# Replacements in an antibody Fv modelled against WhiB

Target, the transcriptional regulator WhiB: MEGWRASAACRNVDPDLFFPVGNGAPALIQAEEAKEICLRCPVREACLDWAMDDARQVTGVWGGLREDERRALKRRLKRRAVGSDRSGGAAAGDRSP

Starting Fv (VH and VL, each chain numbered sequentially): VH: EVQLVESGAEVKKPGSSVKVSCMASGGSFSRSVISWVRQAPGQGLEWMGGINILPGYINYAQKFQGRVTITADASTSTVYMELSSLRSEDTAVYYCARKPPVYDFLGSFTNMDVWGQGTTVTVSS VL: QSALTQPASLSGSPGQSITISCSGSSSNIGRYNDVSWYQQHPGKAPKLIIYDVSKRPSGVSDRLSGSKSGTTASLTISGLQAEDEADYYCSSEDDSDTAVFGGGTKLTVL

Structure prediction before any mutation:
């Protein structure tokens, strides 16, 4: 089975698009352009899972999420894991591999 | 035209550290993917770790985890590799190597087209 | 112990073709297509001769070709010449986001 990077939609795009600089409107507009490419990427979930690994801290847009969005998602998932160990199977946020 | 120039040879005592520099010229430093590869006398190539500058991603080979630190200084276009707790087995030539211009920032540390000249580190008492 | 296994040495005569094998696993060569080969003459830095399994950098002879099947990559050198006498290393990405090397093959042209 071929590795997920080979099928990434971003392979033919200028990589700078995925690494906006600053927090102003031009950077947010650039991030939204990058996200549109990620949303059409056949390996978006694998890409996001790679970037969500606790051992990794990478900048830029990965799997459709900005760095700050991934940090927020990591915190939410950790709270749900702690809170769900006694409740079992409760419906979680819709994030699937 | 991309070139990598490494710092000069080092002679070190066991238990000390060495820090080798690799200055990149040509191309975009921010798009650089740089690996450190060593070769002990009469032995094969061994990947130590690498840095993908654009995402700020650094990874190390398991064998060197805890002893190797890779850093970068964009103002001087230089990547550093520091190896601590040196032993005689660390006597080797240390190469920095760069992957061809990255067309995907998800890329691996393989496909190293540009190599530095190598830095000889000798560890002896 | 290398993650990728190569024969320690091979020899061939001028004009002959020779193939160097590089055996890995499903966690490296079997999964990834960023497999590369390096040629190293004595006292020199390695030189990339094959990347992405089968592609040649500019300036590398078309006598050199690469392929893979399953978990094994192969480098074939046709029309052996004295200048092909060198050490050869394969490399691949693996599941740990590292680069792994083969142990190297010393090729002698007799």
């Amino acid at each position: 089975m071929e590795g997920w990077r080979a099928s990434a939609a971003c392979r033919n795009v200028d990589p700078d698009l995925f690494f906006p600089v600053g927090n102003g409107a031009p950077a947010l507009i650039q991030a939204e352009e990058a996200k549109e490419i990620c949303l059409r990427c056949p390996v978006r979930e694998a890409c996001l899972d790679w970037a969500m690994d606790d051992a990794r801290q990478v900048t830029g847009v990965w799997g459709g999420l900005r760095e700050d969005e991934r940090r927020a998602l990591k915190r939410r998932l950790k709270r749900r894991a702690v809170g769900s160990d006694r409740s079992g199977g409760a419906a979680a946020g819709d994030r699937s591999p | 035209e991309v070139q990598l120039v490494e710092s000069g040879a080092e002679v070190k005592k066991p238990g000390s550290s060495v820090k080798v520099s690799c200055m990149a010229s040509g191309g975009s430093f921010s798009r650089s993917v740089i690996s450190w590869v060593r070769q002990a006398p009469g032995q094969g190539l061994e990947w130590m770790g690498g840095i993908n500058i654009l995402p700020g991603y650094i990874n190390y080979a398991q064998k060197f985890q805890g002893r190797v630190t890779i850093t970068a200084d964009a103002s001087t276009s230089t990547v550093y590799m520091e190896l601590s707790s040196l032993r005689s087995e660390d006597t080797a030539v240390y190469y920095c190597a760069r992957k061809p211009p990255v067309y995907d920032f998800l890329g691996s540390f393989t496909n190293m087209d540009v190599w530095g000249q190598g830095t000889t580190v000798t560890v002896s008492s | 112990q290398s993650a990728l296994t190569q024969p320690a040495s091979l020899s061939g005569s001028p004009g002959q073709s020779i193939t160097i094998s590089c055996s890995g696993s499903s966690s490296n060569i079997g999964r990834y297509n960023d497999v590369s080969w390096y040629q190293q003459h004595p006292g020199k830095a390695p030189k990339l001769i094959i990347y992405d399994v089968s592609k040649r950098p500019s300036g590398v002879s078309d006598r050199l070709s690469g392929s893979k099947s399953g978990t094994t990559a192969s480098l074939t050198i046709s029309g052996l010449q004295a200048e092909d006498e060198a050490d050869y290393y394969c490399s691949s990405e693996d599941d740990s986001d590292t680069a792994v090397f083969g142990g190297g093959t010393k090729l002698t042209v007799l």

All structures were computer-generated, and their effects on binding were predicted rather than measured.

## Candidate 1

Per the model, binding after VH V102K + VL D97E moved sharply downward relative to the starting design. VH V102 had only grazed target P15, whereas VL D97 had formed salt bridges with target R5 and R56 and a hydrogen bond to W50. The candidate could not be placed reliably, leaving the cause unclear. The starting design remained the running best.

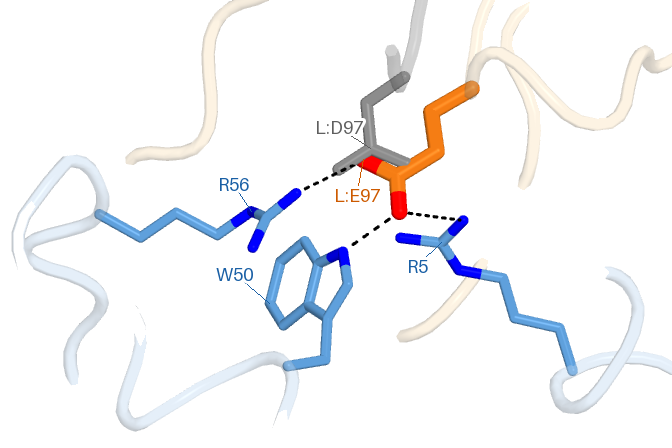
VL D97E near target R5, W50 and R56, with the old side chain gray, the new one orange and target residues blue. Dashes in these pictures mark polar contacts in a single prediction; the text counts only contacts that most of the models share.

## Candidate 2

For VL D34H + VL D97E, predicted binding improved. VL H34 formed a hydrogen bond to target R11, where the aspartate had made no stable contact. The longer VL E97 gave up the salt bridge to target R56, but kept the R5 salt bridge and W50 hydrogen bond and packed against both residues. Further packing appeared between VH R31 and target D16, VH L106 and target R11, and VL R31 and target G3. Neither replacement could be credited alone, and both were carried forward.

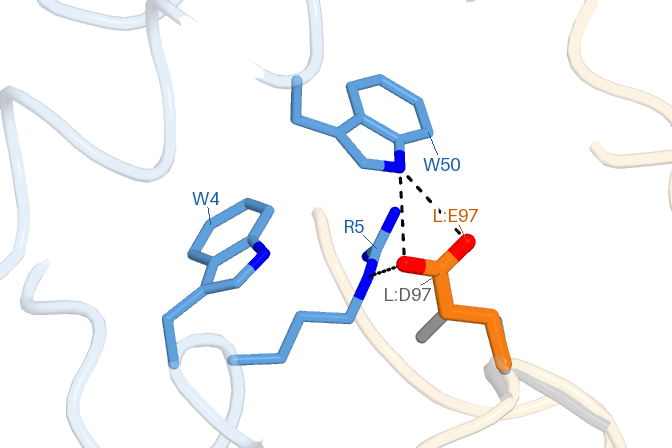
VL D97E near target W4, R5 and W50, with the designs superposed.

## Candidate 3

Predicted affinity after VH D104Y + VL E97R was greatly reduced. Both replacements removed carboxylates from salt bridges, that of VH D104 with target R11 and that of VL E97 with target R5. No dependable pose emerged, but losing these pairs and bringing a positive charge toward R5 offered a plausible explanation.

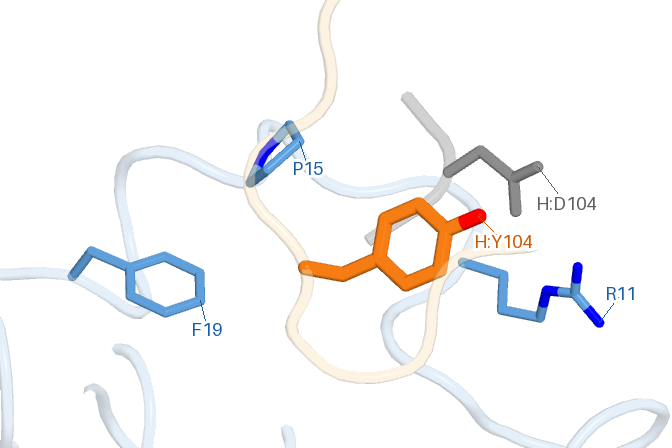
VH D104Y near target R11, P15 and F19, overlaid on the earlier pose.

## Candidate 4

Computed affinity following VH P101L + VH V102K + VH G107P turned out higher. VH G107 had only brushed target R11; the proline packed against target R5, W50 and W62 and made a backbone hydrogen bond to R5. VH L101 and K102 lay in marginal contact with target P15. VL D94 gained a backbone hydrogen bond to target R5, while VH R31 lost its salt bridge to target D14 and VH P55 its packing against target V58.

The proline ring may have added nonpolar surface and stiffened CDR-H3, although its effect was not isolated. VH V102K, also present in candidate 1, was evidently tolerated in this setting. All three replacements entered the running best.

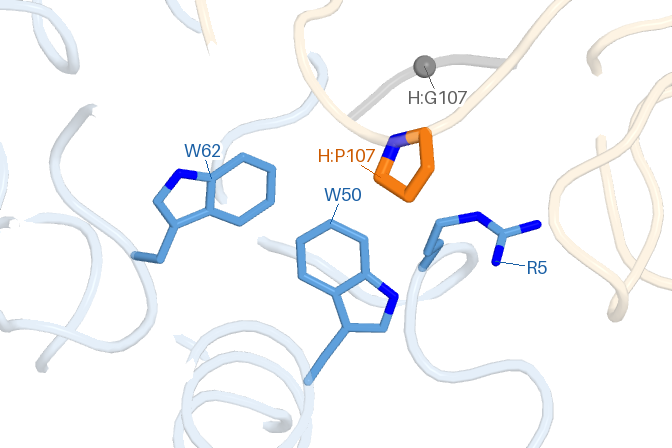
VH G107P near target R5, W50 and W62, with the designs superposed.

## Candidate 5

Modelled binding after VH Y57W + VH K102F + VH D104W fell far below that of the running best. VH W57 reached target R56 and V58 as well as W50, and VH F102 skimmed target R11. At VH 104, packing against target W62 took the place of the R11 salt bridge. The pose shifted: despite gains in CDR-H1 and CDR-H2, VH F105 lost its packing with target P15, and VH L106 with target C10 and R11. The added aromatic bulk may have unseated CDR-H3.

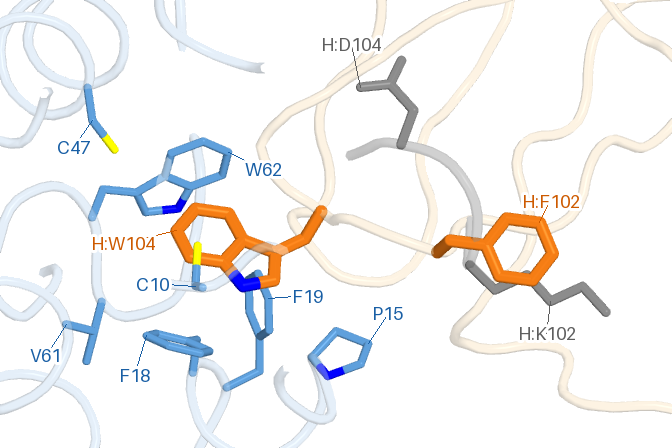
VH D104W + VH K102F near target C10, P15, F18, F19 and W62, with the designs superposed.

## Candidate 6

With VH S108N, predicted binding improved. Serine and asparagine both made only glancing contact with target R11, and the neighbouring VH P107 lost its packing against target W62. The contacts therefore did not explain the gain, although it belonged to this single replacement, which was carried forward.

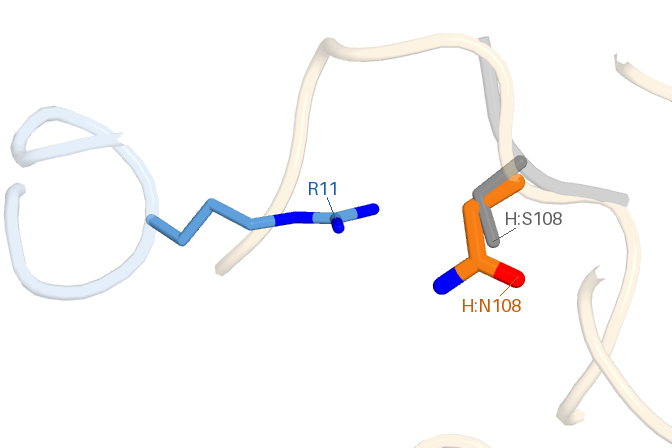
VH S108N beside target R11.

## Candidate 7

Expected affinity after VH P55F + VH L106S + VH N108S was much reduced. VH P55 had rested against target F19 and W62, with a main-chain hydrogen bond to T59, and VH L106 had nestled among target W4, R5, C10, R11 and W62. No reliable pose was obtained. A small polar serine probably could not fill the leucine's place, but the candidate also enlarged VH 55 and reversed the preceding gain.

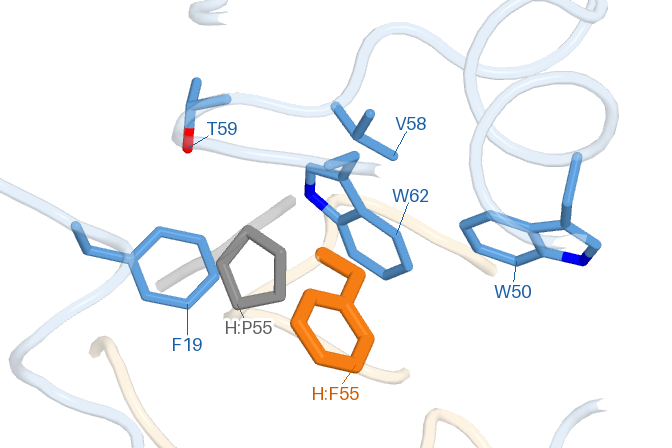
VH P55F near target F19, W50, V58, T59 and W62.

## Candidate 8

Following VH Y57H + VL D95L, computed affinity proved far lower. VH Y57 had packed against target W50, while VL D95 had sat near the like-charged target E2. Any relief of that repulsion may have been outweighed by poorer packing from the smaller histidine, but the model gave no trustworthy pose to test this.

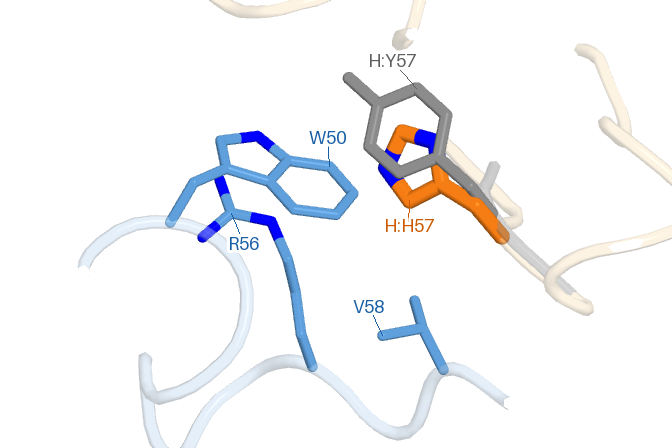
VH Y57H near target W50, R56 and V58.

## Candidate 9

In the model, binding after VH L106I + VL R31S + VL E97I dropped steeply. VH L106 had occupied the site around target W4, C10 and W62, VL R31 had lain against target G3 and A6, and VL E97 had engaged target R5 and W50. The candidate's placement was uncertain. Isoleucine could supply neither of the glutamate's polar interactions, and its branching may also have fitted poorly at VH 106.

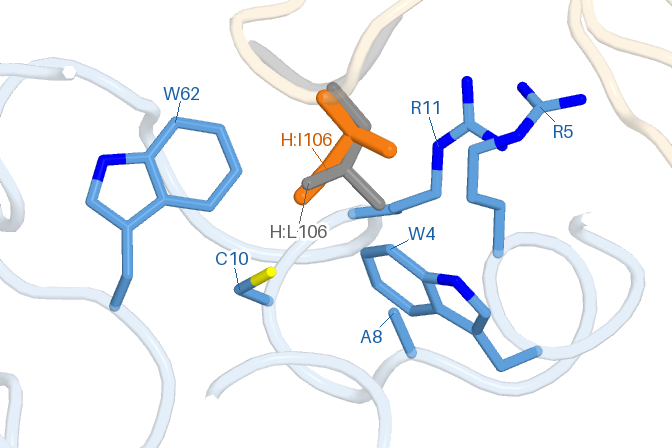
VH L106I among target W4, R5, A8, C10, R11 and W62.

## Candidate 10

For VH D104S + VL E93N, predicted binding deteriorated markedly. VH D104 had formed a salt bridge with target R11, which the serine scarcely reached. VL E93 had paired with both target R5 and R11, whereas the asparagine held no stable contact. VH L106 and VL H34 also lost their packing against target R11. Neutral polar groups thus appeared to be poor substitutes for this pair of acids.

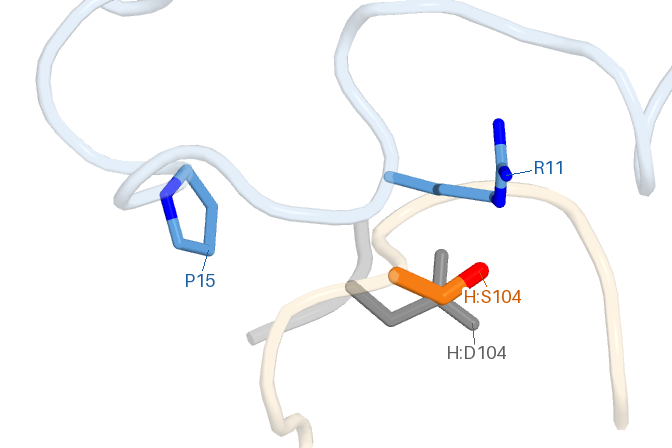
VH D104S near target R11 and P15.

## Candidate 11

Modelled affinity after VH Y57L + VH N108R + VL E93R was severely reduced. The replacements removed the aromatic partner of target W50 and the VL E93 salt bridges to target R5 and R11. They also introduced arginines at two positions near target R11. Charge repulsion was a likely contributor, although no credible pose was available to confirm it.

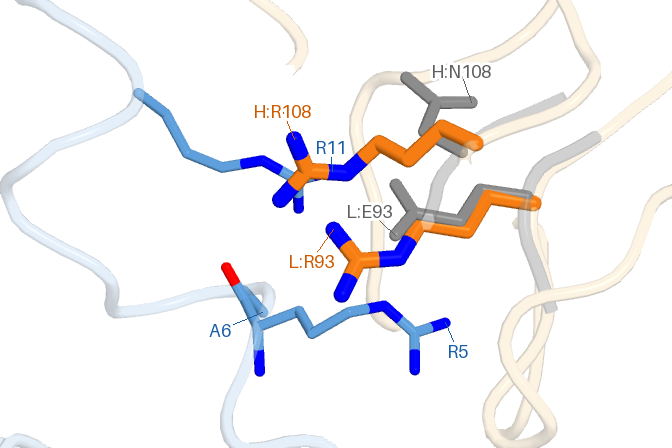
VL E93R + VH N108R near target R5, A6 and R11, overlaid on the earlier pose.

## Candidate 12

Predicted affinity following VH Y57H + VH F105M + VL R31N turned out much lower. VH H57 still packed against target W50, and VH M105 kept target C10, F18, F19 and W62 but lost P15. VL N31 merely brushed target A6, where arginine had packed against G3 and A6, and VL H34 lost its packing with target R11. The smaller side chains probably filled the interface less completely.

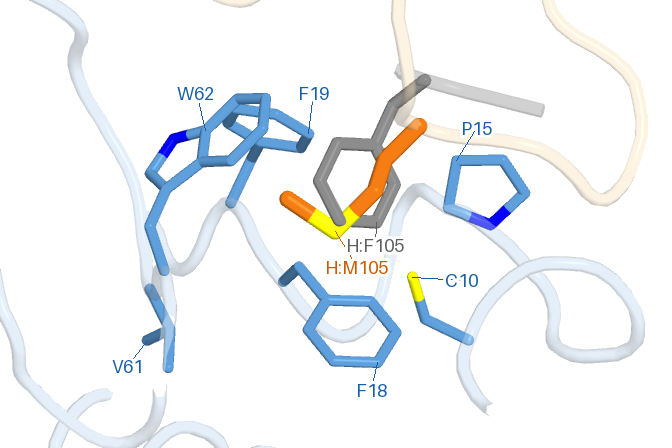
VH F105M among target C10, P15, F18, F19, V61 and W62.

## Candidate 13

Per the model, binding after VH L54F + VH Y103I + VL E93D moved far downward. VH L54 had packed against target F19 and made a backbone hydrogen bond to T59, while VH Y103 had lightly touched target R11, V13 and P15. Aspartate preserved the charge at VL 93 but may have been too short to bridge target R5 and R11. Without a reliable pose, this remained conjecture.

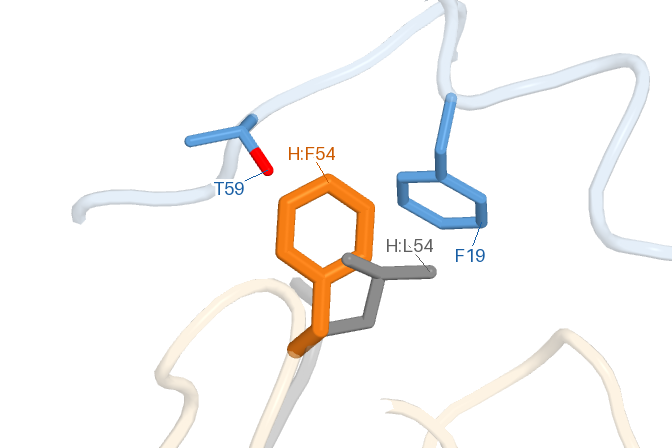
VH L54F near target F19 and T59.

## Candidate 14

With VH Y103P + VH F105K + VL E93D, expected binding weakened greatly. VH F105 had sat among target C10, P15, F18, F19 and W62, a nonpolar environment ill suited to lysine. Proline at the lightly contacting VH 103 may have distorted the loop, and the acid facing target R5 and R11 was again shortened. The model did not settle on a pose.

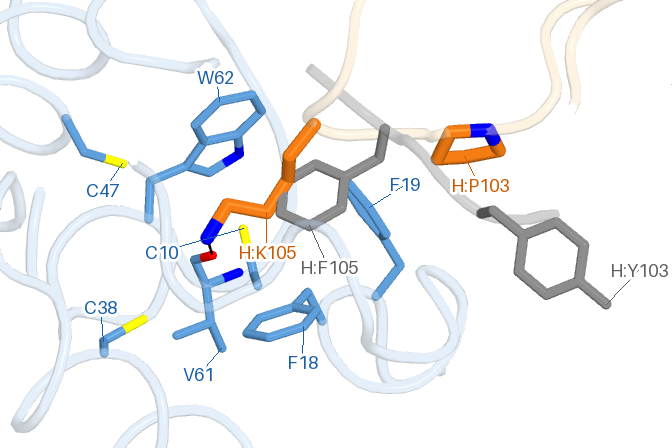
VH F105K + VH Y103P near target C10, F18, F19 and W62.

## Candidate 15

Computed affinity after VH R31Q + VH Y57S + VH F105L was sharply reduced. The candidate lacked the charge that had paired with target D16, the ring that had met target W50, and the ring beside target F18, F19 and W62. Its pose was unresolved, so the loss could have arisen at any or all of these sites.

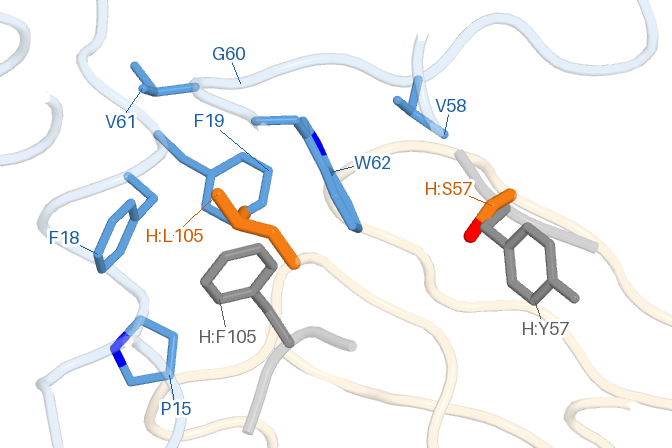
VH F105L + VH Y57S near target P15, F18, F19, V58 and W62, overlaid on the earlier pose.

## Candidate 16

Following VH N108P, predicted affinity proved far lower. The asparagine's faint contact with target R11 disappeared, and the adjacent VH P107 lost both its backbone hydrogen bond to target R5 and its packing against R5 and W50. A second consecutive proline probably constrained the backbone in a way that serine and asparagine had not, displacing its neighbour.

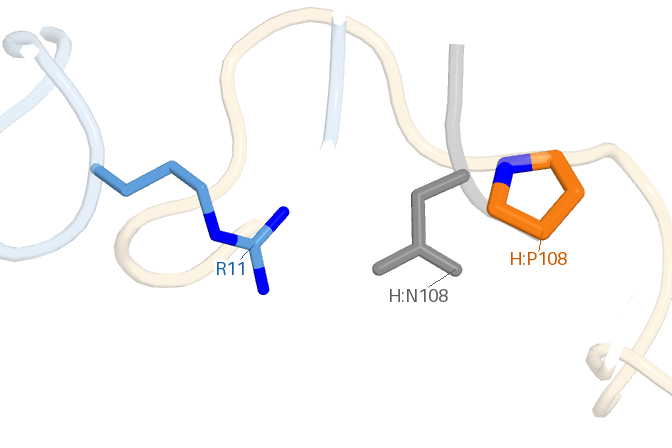
VH N108P with target R11.

## Candidate 17

Modelled binding after VH Y103L + VL D95Y fell steeply relative to the running best. VH Y103 had only skirted target R11, V13 and P15, and VL D95 had lain near the acidic target E2. These sparse contacts did not account for the loss, and the candidate yielded no dependable pose.

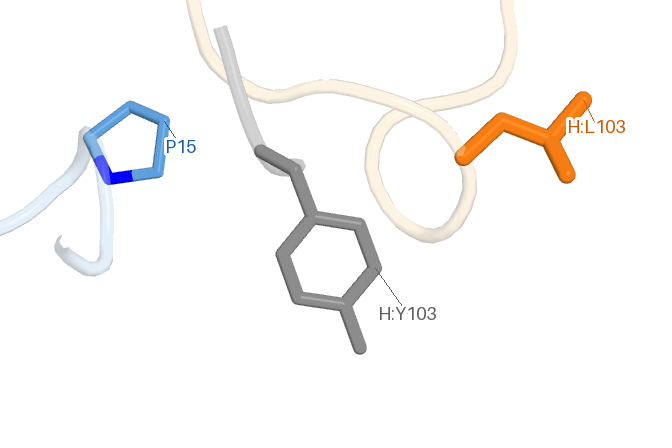
VH Y103L near target P15, overlaid on the earlier pose.

## Final design and target preferences

The overall best was candidate 6: VH: EVQLVESGAEVKKPGSSVKVSCMASGGSFSRSVISWVRQAPGQGLEWMGGINILPGYINYAQKFQGRVTITADASTSTVYMELSSLRSEDTAVYYCARKPLKYDFLPNFTNMDVWGQGTTVTVSS VL: QSALTQPASLSGSPGQSITISCSGSSSNIGRYNHVSWYQQHPGKAPKLIIYDVSKRPSGVSDRLSGSKSGTTASLTISGLQAEDEADYYCSSEDDSETAVFGGGTKLTVL

It carried VH P101L + VH V102K + VH G107P + VH S108N + VL D34H + VL D97E. Its predicted binding was far better than that of the starting design, and its interface was modelled with confidence.

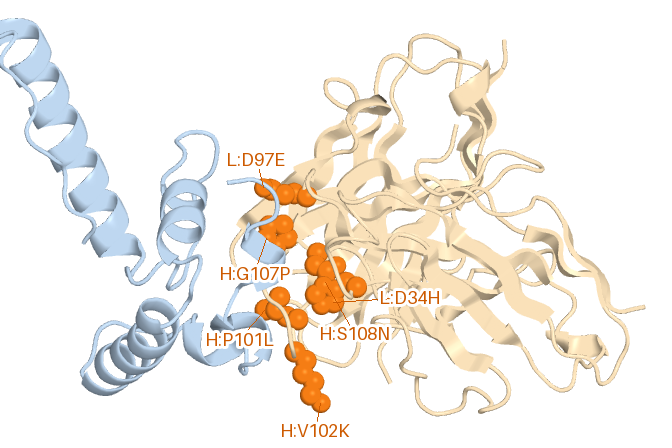
The final complex, with the target pale blue, the Fv pale orange and side chains differing from the start as orange spheres.

The predictions favored a nonpolar core, with phenylalanine at VH 105 against target P15, F18, F19 and W62, leucine at VH 106 against target W4, C10 and W62, and proline at VH 107 against target R5 and W50. Alongside it, VH L54 and P55 covered target F19 and hydrogen-bonded to T59 through the backbone, while the aromatic VH Y57 met target W50.

They also favored complementary charges: the acids VH D104, VL E93 and VL E97 around target R5 and R11, and the basic VH R31 opposite target D16. VL R31, Y32 and H34 added packing between target G3 and R11. At VH 108, asparagine was preferred to serine, and proline was strongly disfavored.

Only VH 108 was varied alone, so the other preferences were inferred from combinations. On that evidence, the predictions argued against neutralizing or reversing the acids facing the target's arginines, shrinking the core side chains or making them polar, and crowding CDR-H3 with additional large aromatic rings.